# Design review: a nanobody against an Endozoicomonas NlpC/P60 protein

## The starting design

The target was an NlpC/P60 domain-containing protein from an unclassified Endozoicomonas, possibly a single domain of it.

Target sequence: MNIIPYLDRYWKKGEYDCWSLVREVYRQEAGIDLPVIVVDVDNLRDVLRAFTDEHNLSCWHPVPEPEHLCLAFFSPGRHHTTHCGIWLDIADGRFLHLPRNSFTVCEDRQGLERGGWVNPSFYRYSASSGVS

Starting nanobody: QVKLEESGGGLVQAGRSLRLSCAASEHLSSIQVMGWFRQAPGKERESVAVIDLDLDLRSYADSVKGRFTISRDNAKKTLYLQMNSLKPEDTAVYYCAAKRYGESEIDSWGQGTQVTVSS

Predicted structure:
């Protein structure tokens, strides 16, 4: 997978955030249009509501080990907002994500931990509606 | 925190070239991502070119692809932006920015250098 097109993405409040990057990658690399989260992504409750409210149409399945293009969902620490990204099967595994006030970052787990992003949960996307 | 100092800006005629430099106060090995931003009068700041120093990958805004080249010299602790075929719409203040390993966001900005492209 070529990540170069995503590296110049820059975080912009209300326009382009960590979820925006995930949506762009899924659209470009898998042809999948993920739903917009129109609320403040710095608010854990709003991010969790988006996943929970979409659960009746849920296409996300937890997996114990990361898989190419799977969603990585980072738990906040005691006082931090939730963050998301994509795990890629490149260079022995990398997370592609967009931190606040930053460029897109592609880093291993050690890099994530140094930046305070811990305990990733992995989710596989699988559309429940097959061909009809 | 890394101190960043831009230089190389100035007044240049359209179609000509200019090379910007961004000197860092420490070795680039501590820096994860570096890039160039620009801000034209009355416009929001926008990214121009980015280098991921860990993967040695470079990405460019569509408006500068094929004209601008980002590069680095580790021995000189310097990031460069080679700007060819300059256009009046490239007129802006150009900023260097860096994100070190272990930081959650961009943690260093230069003071900016003015680039003015006359027709």
């Amino acid at each position: 997978m070529n990540i170069i097109p995503y590296l110049d993405r820059y975080w912009k409040k209300g326009e382009y955030d960590c979820w925006s990057l995930v949506r762009e990658v899924y659209r470009q690399e898998a042809g999948i249009d993920l739903p917009v989260i129109v609320v403040d992504v710095d608010n854990l409750r709003d991010v969790l509501r988006a996943f929970t409210d979409e659960h009746n149409l849920s296409c996300w399945h937890p997996v114990p080990e990361p898989e190419h293009l799977c969603l990585a969902f980072f738990s906040p620490g005691r006082h931090h907002t939730t963050h998301c990204g994509i795990w890629l099967d490149i260079a022995d595994g990398r997370f592609l994500h967009l931190p606040r006030n930053s460029f897109t970052v592609c880093e291993d787990r050690q890099g994530l931990e140094r930046g305070g992003w811990v305990n990733p949960s992995f989710y596989r996307y699988s559309a429940s509606s097959g061909v009809s | 925190q890394v101190k960043l100092e831009e230089s190389g800006g100035g007044l240049v005629q359209a179609g000509r070239s200019l090379r910007l430099s961004c000197a860092a106060s420490e070795h680039l090995s501590s820096i994860q991502v570096m890039g160039w931003f620009r801000q034209a009068p009355g416009k929001e700041r926008e990214s121009v070119a980015v280098i991921d120093l860990d993967l040695d990958l470079r990405s460019y805004a569509d408006s500068v692809k094929g004209r601008f080249t980002i590069s680095r010299d580790n021995a000189k602790k310097t990031l460069y932006l080679q700007m060819n075929s300059l256009k009046p719409e490239d007129t802006a203040v150009y900023y260097c920015a860096a994100k070190r390993y272990g930081e959650s966001e961009i943690d260093s900005w230069g003071q900016g250098t003015q680039v003015t492209v006359s027709s």

Residues are numbered sequentially along each chain, without an antibody numbering scheme. All structures and binding outcomes here were computed, and none was measured.

The nanobody used all three CDRs and part of its framework. Its V33, F37, V50 and I106 surrounded target F103, with F37 and I106 also reaching target Y10. In CDR2, L55 lay against target C106, while L57 and S59 met the target's N-terminal segment around I4 and L7. Salt bridges joined binder E44 to target K12 and binder D54 to target R94.

Each variant was compared with its parent sequence, the best design up to that point.

## Around target F103 and I4

V50I in CDR2, together with E105T in CDR3, was predicted to be strongly deleterious. In the parent, V50 had rested against target D8 and F103, and E105 had hydrogen-bonded to target N101. The variant could not be placed reliably on the target. Isoleucine may have crowded its site, or the shorter threonine may have fallen short of N101, but the pairing left the cause open.

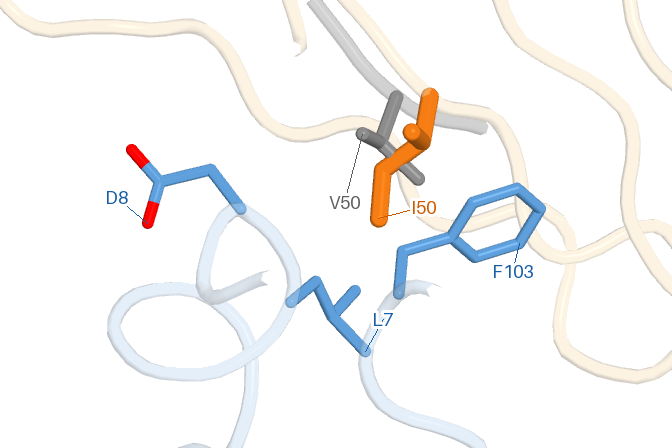
V50I beside target L7, D8 and F103, with the old side chain in gray, the new one in orange and target residues in blue. Each close-up shows one of several predicted models, with close polar atoms joined by dashes; a bond that most other predictions lack is treated as absent in the text.

S59Y, in CDR2, was also predicted to be highly deleterious. The serine had hydrogen-bonded to the backbone of target I4 while fitting against I4, L7 and D8. No dependable binding mode emerged with tyrosine, whose ring was probably too large for so close an approach to the target's main chain.

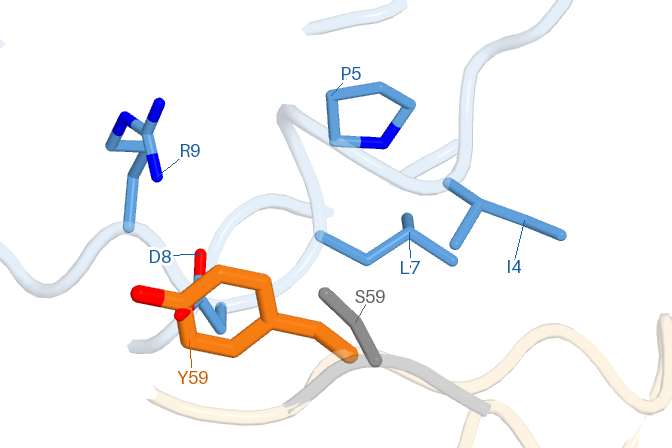
S59Y laid onto the parent's pose, with target I4, P5, L7, D8 and R9.

Combining V33I in CDR1 with D54E in CDR2 was predicted to be beneficial. Isoleucine kept the valine's contact with target F103 and also reached V105, while glutamate preserved the salt bridge to target R94. Elsewhere, binder S47 gained contact with F103, and I106 lost it with target S102. Wider nonpolar coverage or a longer acidic side chain could each have helped. Both changes entered the parent sequence.

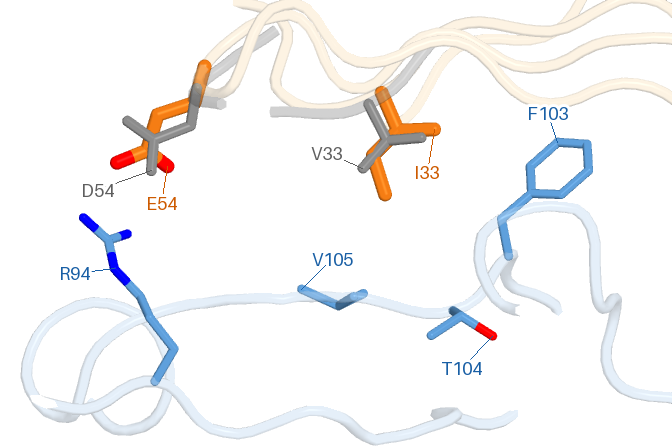
V33I and D54E with target R94, F103, T104 and V105.

For V50A, the prediction was strongly deleterious. Valine in this parent touched target L7, D8 and F103, and alanine no longer reached L7. Although binder I106 regained its contact with target S102, removing two methyl groups probably left the space beside F103 underfilled.

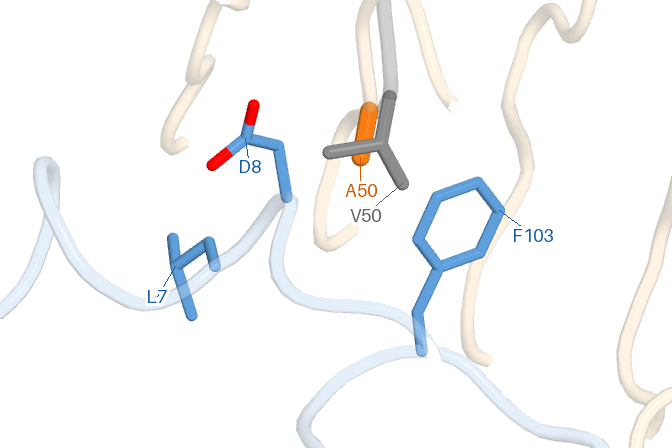
V50A with target L7, D8 and F103.

## CDR2 near target C106, and CDR3 near N101

D52Y with L55F, both in CDR2, was predicted to be severely deleterious. D52 had only grazed target C106, whereas L55 had sat firmly against it. With both aromatic rings present, the model found no convincing arrangement for the complex. Crowding was plausible, though neither ring could be blamed individually.

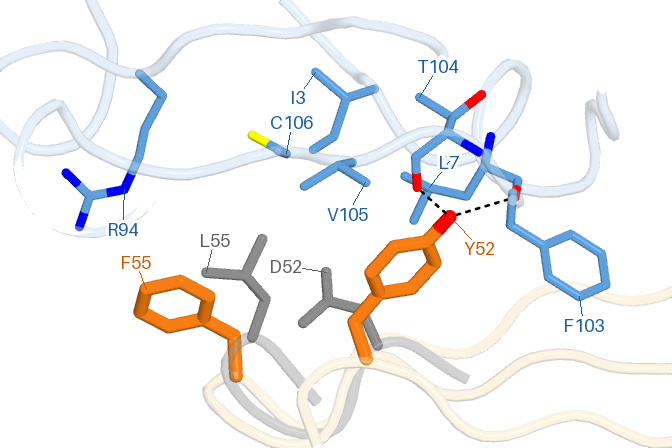
D52Y and L55F with target I3, L7, R94 and F103 through C106.

The pair D52N and L57A was predicted to be deleterious. Asparagine, like aspartate, made only marginal contact with target C106. The leucine had covered target I3, I4 and L7, but alanine merely brushed the latter two. Lost hydrophobic contact was the likelier explanation, although removing the charge at 52 could have contributed.

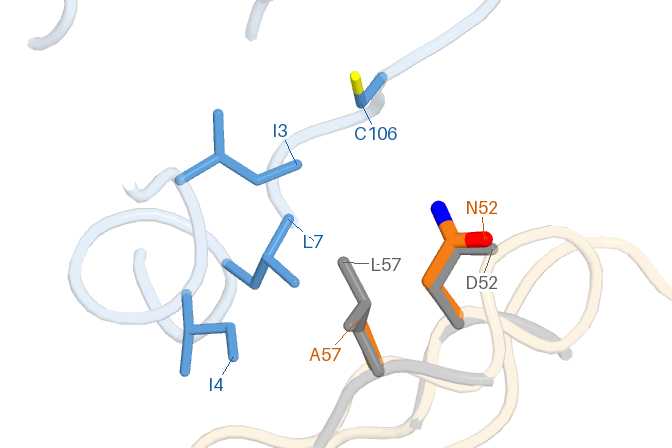
L57A and D52N with target I3, I4, L7 and C106.

A strongly deleterious prediction followed for S59N with E105P, and the variant's position on the target was uncertain. The changes replaced the serine bonded to target I4 and the glutamate that lay along target R100 and hydrogen-bonded to N101. Proline could not supply that side-chain bond and may have distorted CDR3, while asparagine may have fitted the serine's site poorly.

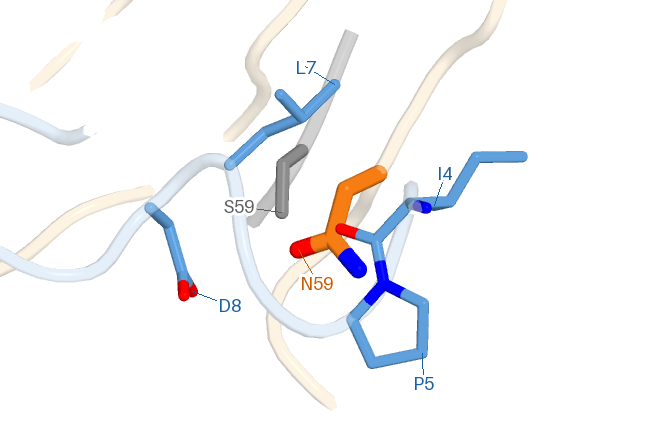
S59N with target I4, P5, L7 and D8.

On its own, L55G was predicted to be highly deleterious, leaving no well-defined complex. Glycine removed the side chain that had covered target C106 and probably made CDR2 more flexible. Either effect could explain the dependence on this leucine.

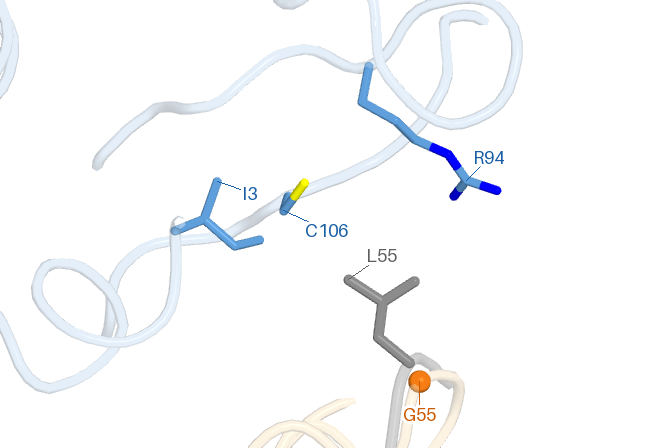
L55G laid onto the parent's pose, with target I3, R94 and C106.

## Near target Y10, the N-terminal segment and R94

I106V, in CDR3, was predicted to be beneficial and was carried into the parent sequence. Valine retained the contacts with target Y10 and F103 and the main-chain hydrogen bond to target N101, while binder S47 lost its contact with F103. The contacts did not explain the gain, though a smaller side chain may have sat more comfortably between the aromatic rings.

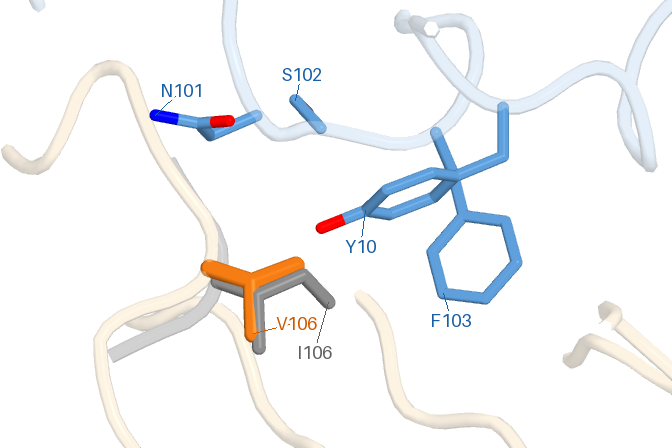
I106V with target Y10, N101, S102 and F103.

S59F was predicted to be strongly deleterious. Phenylalanine lacked the hydroxyl available to serine for bonding to target I4, and it added bulk beside target L7 and D8. As with tyrosine, no reliable placement resulted, suggesting that the site had little room for a ring.

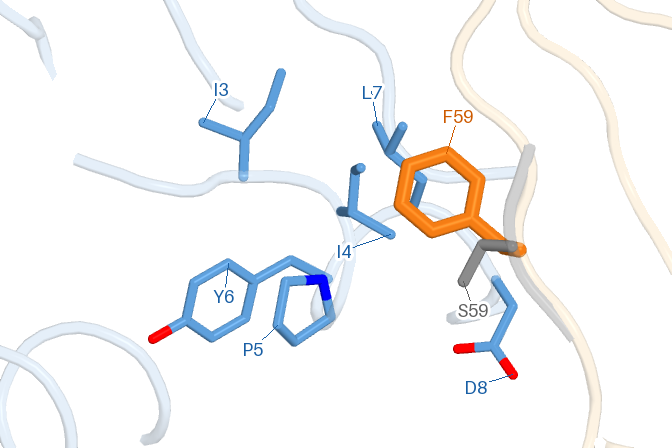
S59F laid onto the parent's pose, with target I3 through D8.

The change V50M was predicted to be neutral and was not kept. Methionine met the same target residues as valine: L7, D8 and F103. Binder S47 gained contact with F103 and E105 with target R100, but V106 lost contact with F103. The flexible side chain seemingly filled the space without improving the overall fit.

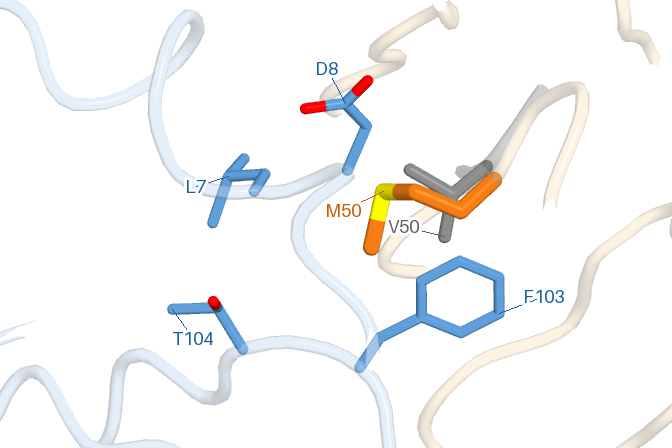
V50M with target L7, D8, F103 and T104.

Pairing L55I with S59F was likewise predicted to be far more deleterious than neutral, with no trustworthy model of the complex. The changes altered both the cover over target C106 and the residue bonded to target I4. Because S59F alone had already had this effect, the variant said little about isoleucine at 55.

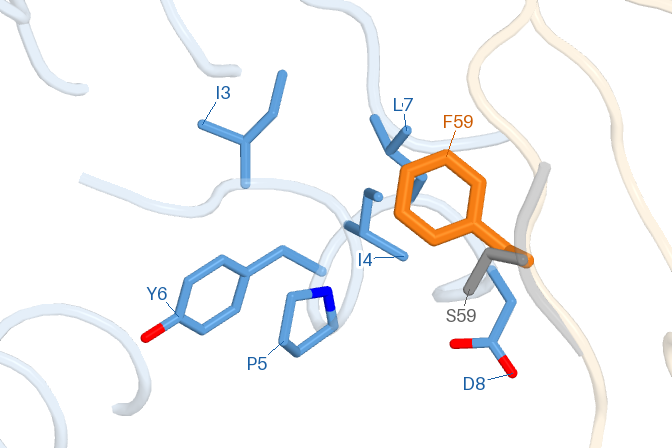
S59F from the paired variant, laid onto the parent's pose, with target I3 through D8.

D52S with E54P was predicted to be severely deleterious. Neither new residue held a consistent contact with the target, so the light touch on C106 and the salt bridge to R94 both disappeared, although binder E105 gained contact with target R100. The lost charges may have mattered, and proline may also have reshaped CDR2.

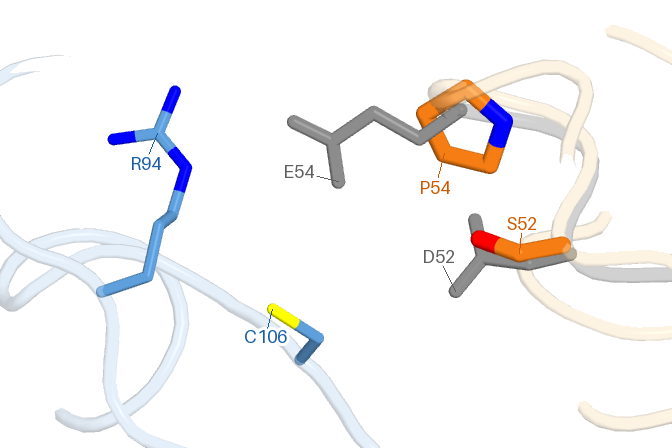
E54P and D52S with target R94 and C106.

## CDR3 and CDR1

K99L, in CDR3, was predicted to be beneficial and joined the parent sequence. Lysine had only skimmed target S102 and V105, whereas leucine settled against F103. Framework W109 also gained contact with target Y10, while V50 lost it with target L7. A nonpolar side chain probably suited this aromatic patch better than a charged one.

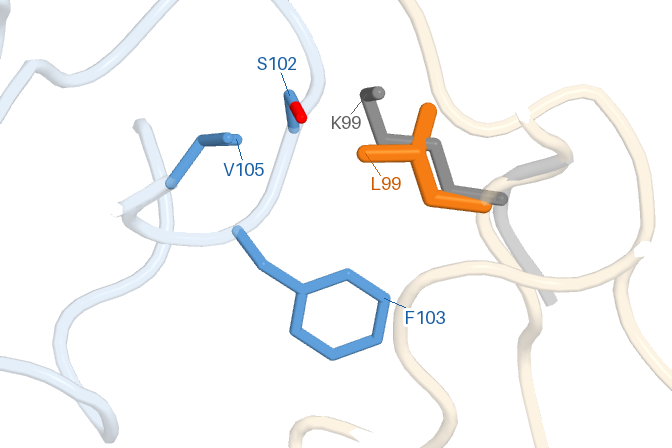
K99L with target S102, F103 and V105.

S30V in CDR1 with D107N in CDR3 was predicted to be neutral and was not adopted. Neither position engaged the target consistently before or after. Elsewhere, binder S104 gained contact with target W117 and V106 with target S102, while the salt bridge from E54 to target R94 was lost. These shifts may have offset one another.

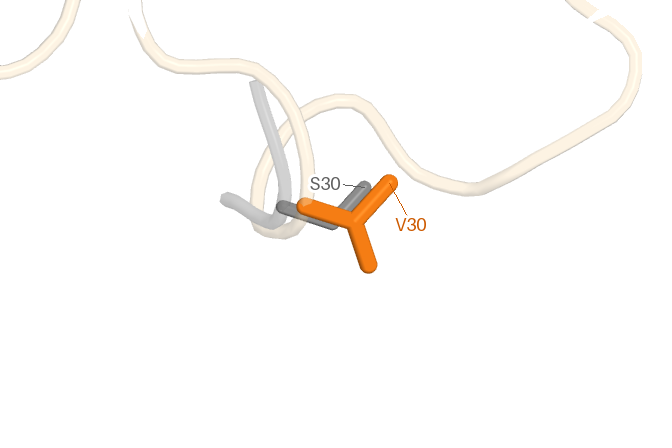
S30V, with no target residue close enough to be drawn.

## The final design

The best design carried V33I, D54E, K99L and I106V. It was predicted to be far better than the start, with a confidently modelled interface.

Final nanobody: QVKLEESGGGLVQAGRSLRLSCAASEHLSSIQIMGWFRQAPGKERESVAVIDLELDLRSYADSVKGRFTISRDNAKKTLYLQMNSLKPEDTAVYYCAALRYGESEVDSWGQGTQVTVSS

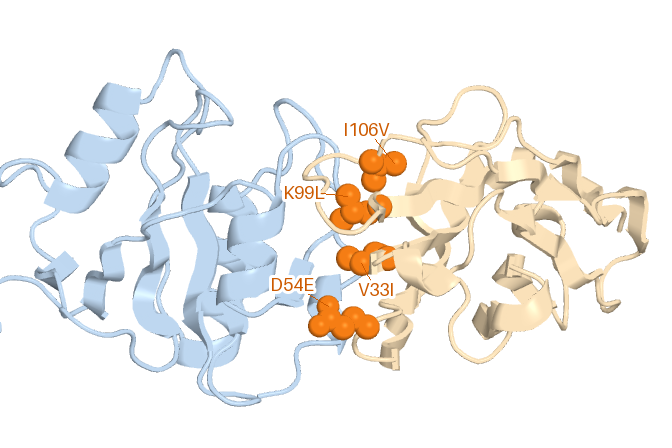
The final complex, with the target in pale blue, the binder in pale orange and side chains differing from the start as orange spheres.

## What this target wants from a binder

The predictions favored a fitted hydrophobic surface around target F103 and Y10, supplied by binder I33, F37, V50, L99, V106 and W109. Size mattered: valine was preferred to isoleucine at 106, and position 50 accepted valine or methionine but not alanine. They also favored L55 over target C106, probably L57 against target I3, I4 and L7, and the small S59 bonded to the I4 backbone.

The final model's polar contacts paired binder E54 with target R94, E105 with R100 and N101, E44 with K12, Q32 with E107, S104 with H79, and S47 with the D8 backbone. None was tested in isolation, and the E54 bridge was absent in one neutral variant. Binder E44 also lay near the like-charged target E15.

The predictions most clearly disfavored aromatic residues at 59, glycine at 55 and alanine at 50. Prolines at 54 or 105, aromatics at 52 and 55, and alanine at 57 also warranted caution, though each appeared only alongside another change.